# Minibinder variants against a bacterial histidine triad (HIT) protein

Target, the bacterial HIT protein: MPQDCIFCQIVAGRAYAERLCETDRVMAFLDIAPVHYGHALVIPKAHFETFLDLPDELWLEMGQVSRRLALALQKTLYARGFNLGMNNYEAAGQVVFHAHLHVIPRYVDDGLQLFPQGLYRGQDMASVARQLRQTLGNL

Starting minibinder: MTPKERRLAYLFGMHLRHEENAAGVRAAIRREGPSDKLEGLLAWAEHMAARYLKMFRRVRAAN

All structures and binding effects described here were computed rather than measured.

## Trial 1. K37F

Carrying K37F, the binder was predicted to bind less readily than its parent, the starting design. K37, on the binder's second helix, had rested against target Y16 and formed a salt bridge with target E18. Lysine suits such a site because it offers both a hydrocarbon stem and a charged tip. The variant could not be placed reliably on the target, so the missing charge was only a likely cause.

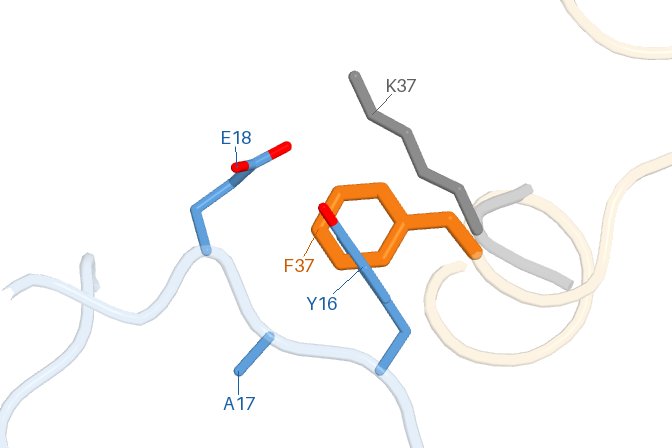
K37F laid onto the parent's pose, with the old side chain in gray, the new one in orange and target Y16, A17 and E18 in blue. These views use one predicted model apiece and draw its polar contacts as dashes; the text follows the consensus of the predictions, so the two can differ.

## Trial 2. W44F

The predicted effect of W44F was to weaken binding relative to the parent. From the second helix, W44 had covered a broad hydrophobic patch made of target I6, F7, I10, A17, F29 and I32. Phenylalanine is also aromatic, but it is smaller and has no polar group, and either difference may have mattered. No dependable model of the complex emerged to separate these possibilities.

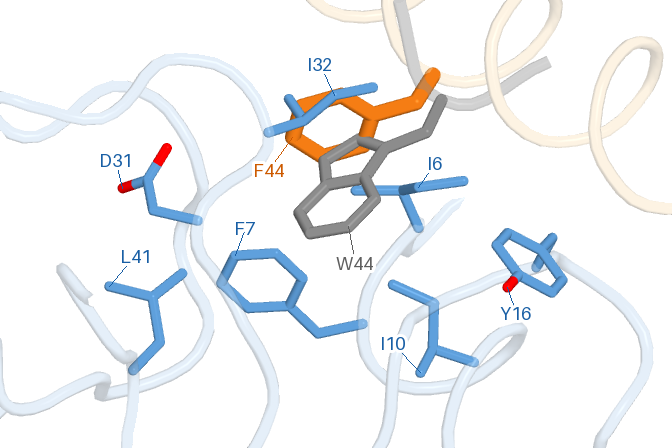
W44F among target I6, F7, I10, Y16, D31 and I32.

## Trial 3. G40K

Computed affinity after G40K stood below that of the parent. G40, on the second helix, had only grazed target Y16, and it had no side-chain interaction to lose. The bound position of the lysine variant was uncertain, so the contacts did not explain the decline.

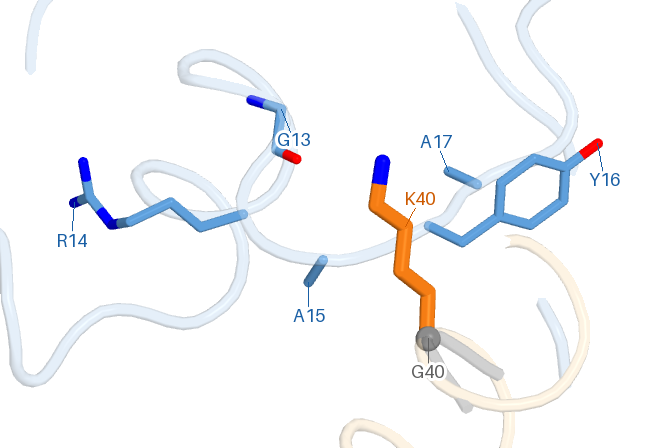
G40K superimposed on the parent's pose, beside target G13, R14, A15, Y16 and A17.

## Trial 4. L41I

With L41I in place, the binder was expected to underperform the parent. The binder's L41 had leaned on target Y16 from the second helix. Isoleucine has the same volume as leucine but branches closer to the backbone, which may have suited the helix or the tyrosine ring less well. The variant gave no trustworthy complex in which to check this.

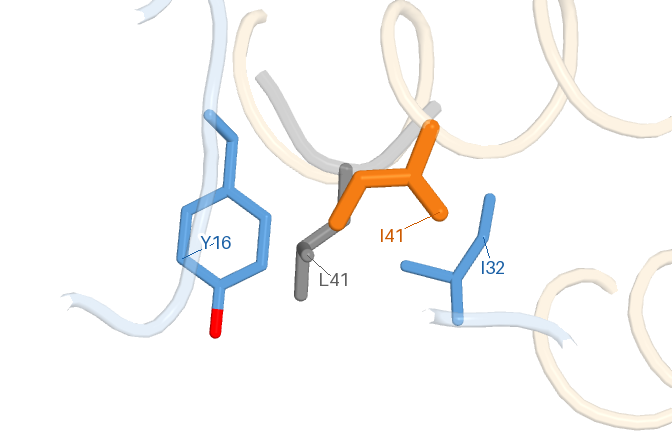
L41I next to target Y16 and I32.

## Trial 5. N21Y

Given N21Y, the binder was predicted to engage the target less readily than the parent, which therefore remained the starting design. N21, on the first helix, had made only glancing contact with target I32 and A33. A tyrosine ring may have been too bulky beside this loop, although the variant's placement was too uncertain to show a clash.

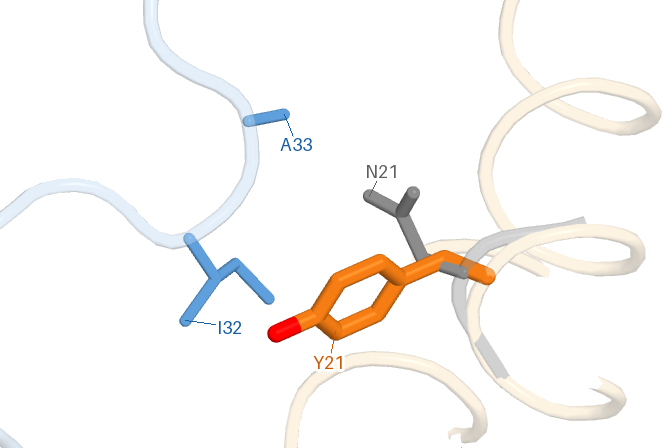
N21Y overlaid on the parent's pose, near target I32 and A33.

## Trial 6. R51L

What R51L did to modelled binding was strengthen it, and this variant became the parent. R51, on the second helix, had lain against target V95 and donated a hydrogen bond to its backbone. L51 gave up the bond and kept the nonpolar contact. A compact aliphatic side chain plausibly matched the valine at lower cost than a flexible, charged one that must shed water to pack.

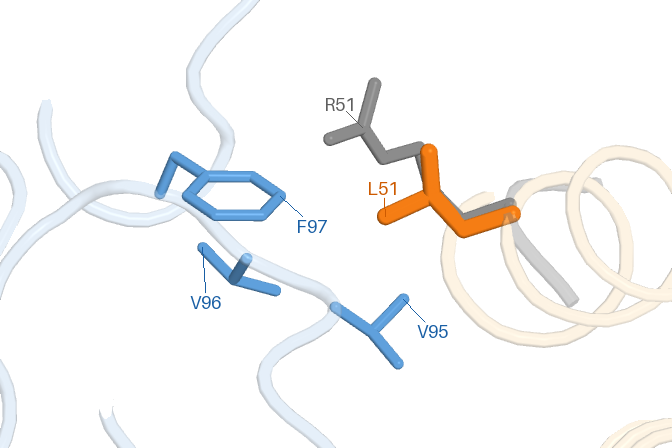
R51L alongside target V95, V96 and F97.

## Trial 7. L51Y

Predicted affinity after L51Y fell far below that of the new parent. L51 had sat against target V95, whereas the tyrosine variant found no well-defined binding position. Since leucine had also beaten arginine, the position seemed to prefer a modest aliphatic side chain to a larger one with a polar end.

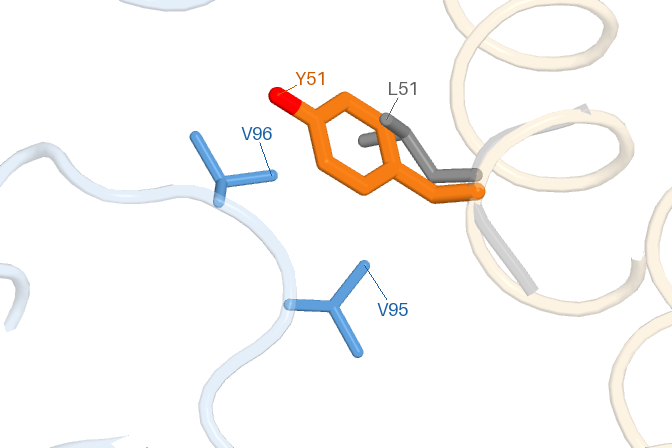
L51Y near target V95 and V96.

## Trial 8. K37T

With K37T in place, the binder was predicted to trail the parent by a wide margin. Threonine is short and neutral, so it could not reproduce the lysine's salt bridge to target E18 and probably offered less surface to target Y16. It is also a poorer helix former. These remained inferences, because the complex could not be modelled with confidence.

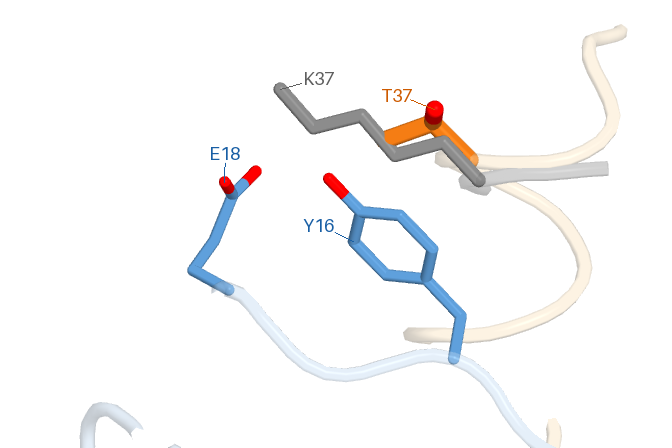
K37T with target Y16 and E18.

## Trial 9. K37H+M55Y

Bearing K37H+M55Y, the binder was expected to bind less readily than the parent. Both mutations lay on the second helix. H37 still touched target Y16 but lacked the salt bridge to target E18. Y55 stayed against target V95 but lost the contact that methionine had made with target E90. Either loss could have contributed, and neither mutation was tested alone.

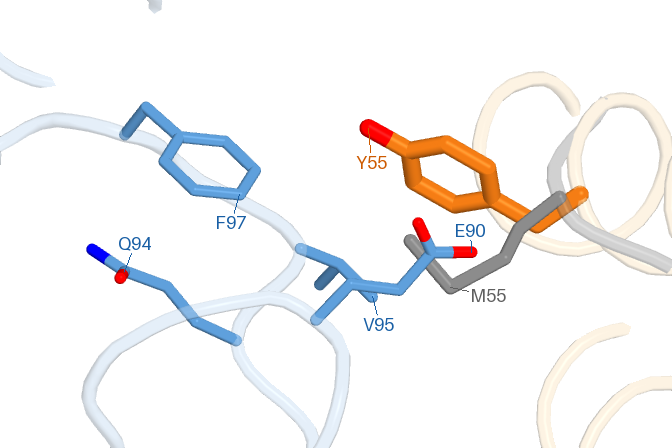
The M55Y mutation beside target E90, Q94, V95 and F97.

## Trial 10. N21I

The computed effect of N21I was to strengthen binding, and it was carried forward with R51L. In the parent, N21 had formed a hydrogen bond to the backbone of target I32. I21 instead settled against target A33, and the binder's H18, about a turn away on the first helix, gained contact with A33 too. Taken with N21Y, this suggested that the loop favored a medium-sized hydrophobic partner over an amide or a large ring.

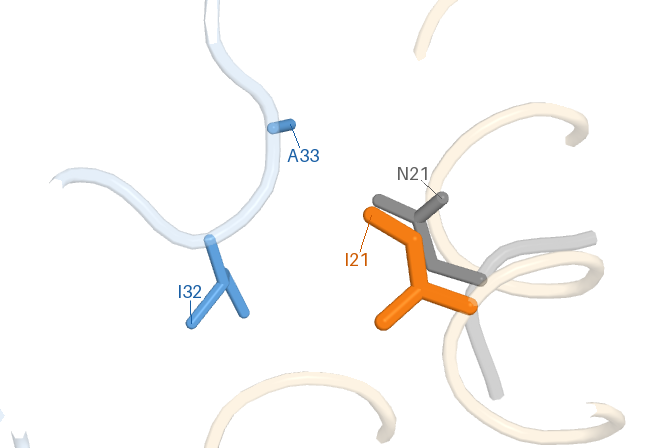
N21I beside target I32 and A33.

## Trial 11. K37F

Modelled affinity after K37F stood far below that of the parent, now N21I+R51L. The lysine had still spanned target Y16 and E18, and the phenylalanine variant again lacked a credible bound arrangement. The gains elsewhere had apparently not made the charge pair dispensable.

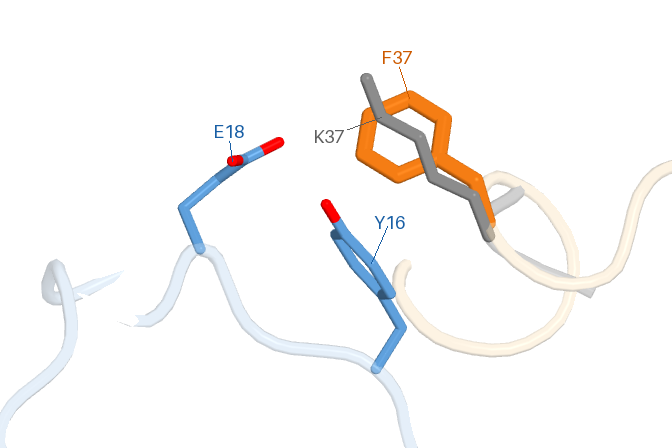
K37F near target Y16 and E18.

## Trial 12. K37L

With K37L in place, the binder was predicted to fall far short of the parent. Leucine could in principle have mimicked the lysine's stem against target Y16, but not its attraction to target E18. No reliable complex was obtained. Because leucine is comfortable in helices, the result pointed toward lost charge or reach more than toward a disturbed helix.

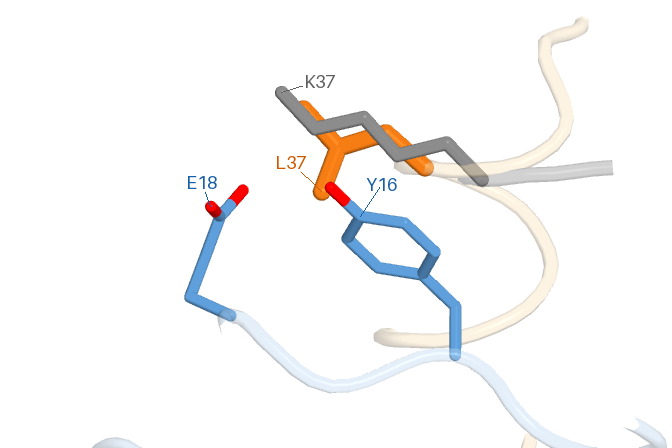
K37L next to target Y16 and E18.

## Trial 13. A43L

Once it carried A43L, the binder was predicted to bind more readily, and the mutation joined N21I+R51L in the parent. A43, on the second helix, had made no consistent contact with the target, while the longer leucine reached target A15. The binder's G40 also gained a hydrogen bond from its backbone to that of target Y16. The added hydrophobic contact may have seated the helix more snugly against this loop.

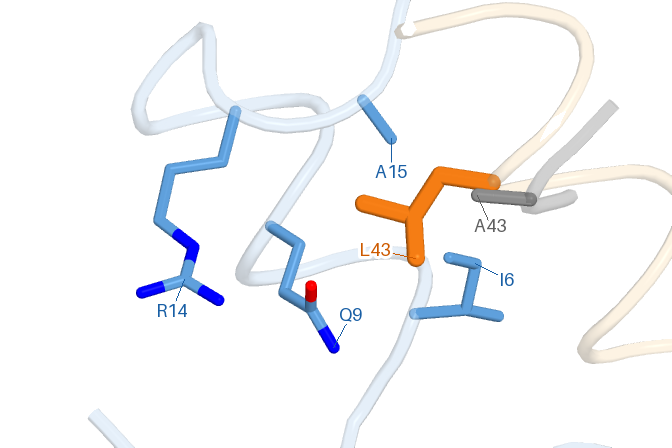
A43L among target I6, Q9, R14 and A15.

## Trial 14. K37F

What K37F did to predicted binding was weaken it greatly relative to the N21I+A43L+R51L parent. This time the complex could be interpreted: F37 kept the contact with target Y16, but the salt bridge to target E18 was gone. It was a direct hint that packing against the tyrosine was not enough without the complementary charge.

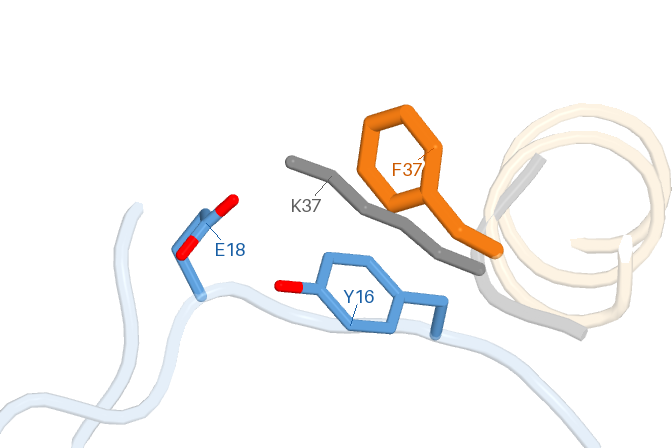
K37F alongside target Y16 and E18.

## Trial 15. W44Y+H47S

Computed affinity after W44Y+H47S stood above that of the parent, and both second-helix mutations were kept. Y44 retained the tryptophan's contacts with target F7, I10, A17, F29 and I32 but not those with target I6 and D31. S47 touched target I6, as histidine had. Elsewhere, the binder's I21 gained contact with target I32, and its L51 lost contact with target V95.

The smaller pair may have let the binder settle differently, but the contacts did not clearly explain the gain, and neither mutation could be credited alone. The earlier W44F result argued against assuming that a smaller ring was sufficient.

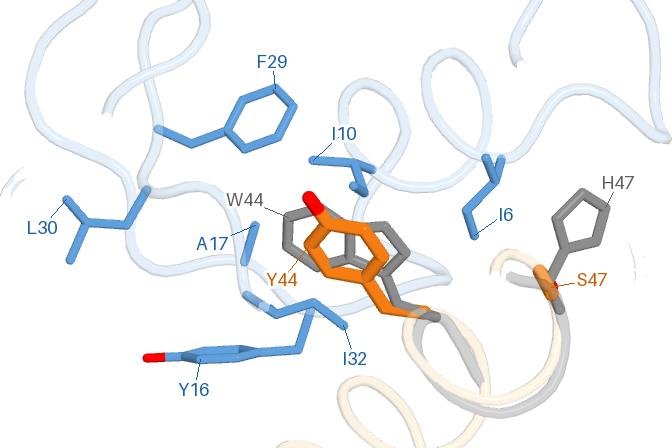
W44Y+H47S with target I6, I10, Y16, A17, F29, L30 and I32.

## Trial 16. L41M

With L41M in place, the binder was expected to roughly match the parent, and the mutation was not retained. Methionine lay against target Y16 just as leucine had. Both are hydrophobic and unbranched next to the backbone, which may be why this exchange was tolerated while isoleucine, in the starting design, was not.

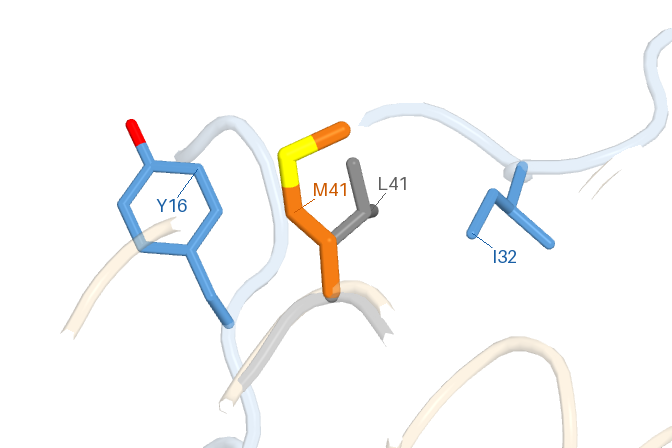
L41M near target Y16 and I32.

## Trial 17. Y52F

Carrying Y52F, the binder was predicted to bind about as readily as before, so the parent was unchanged. Either ring at this second-helix position met target V95, suggesting that the hydroxyl contributed little. The binder's Y44 lost its contact with target F7 at no evident cost.

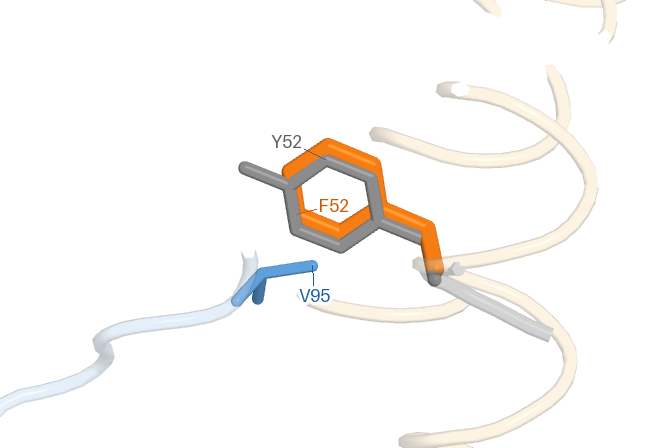
Y52F beside target V95.

## Trial 18. G40R

G40R left modelled binding about where it was and was not carried forward. R40 preserved the glycine's main-chain hydrogen bond with target Y16, added a hydrogen bond to the backbone of target G13, and stretched along target R14, A15 and Y16. The cost of ordering a long, positive side chain near target R14 may have offset these contacts. Lysine here had fared worse than its parent, but in a different background, so the two were not directly comparable.

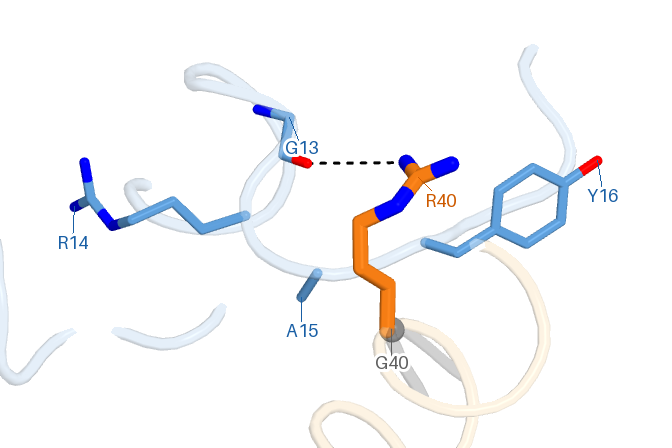
G40R alongside target G13, R14, A15 and Y16.

## The best design

The best design was the trial 15 variant, which carried N21I+A43L+W44Y+H47S+R51L. It was predicted to bind far better than the starting design, and its interface was modelled with confidence.

Final sequence: MTPKERRLAYLFGMHLRHEEIAAGVRAAIRREGPSDKLEGLLLYAESMAALYLKMFRRVRAAN

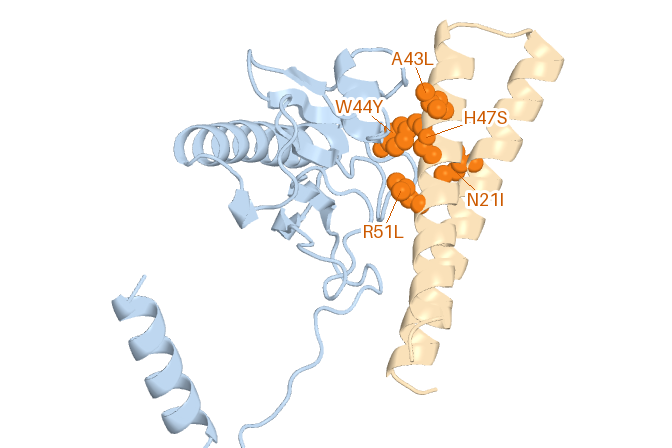
The whole final complex, with the target in pale blue, the binder in pale orange and the side chains that differ from the start as orange spheres.

## What the target wants from a binder

The predictions most consistently favored lysine at binder position 37, lying along target Y16 and pairing with target E18. Nearby, they favored leucine or methionine at 41 against target Y16, and leucine at 43 against target A15. Glycine sufficed at 40, where the hydrogen bond came from the backbone.

On the hydrophobic patch around target F7, I10, A17, F29 and I32, the preferred residue was tyrosine at binder position 44, tested only together with serine at 47 beside target I6. On the first helix, the models favored isoleucine at 21, which joined H18 against target I32 and A33.

Near target V95 and V96, the best design presented mostly nonpolar surface through M48, Y52 and M55, with phenylalanine about as good at 52. Leucine was preferred at 51, although its contact did not persist in the final model. Target E90 paired with binder R7 at the start and binder R58 at the end, but neither arginine was tested.

The predictions argued against replacing binder K37 with a neutral residue, against tyrosine at 21 or 51 and, at least in the starting design, against G40K, L41I and W44F. Overall, they favored keeping the salt bridge to target E18 and meeting the target's small nonpolar loop residues with medium-sized aliphatic side chains.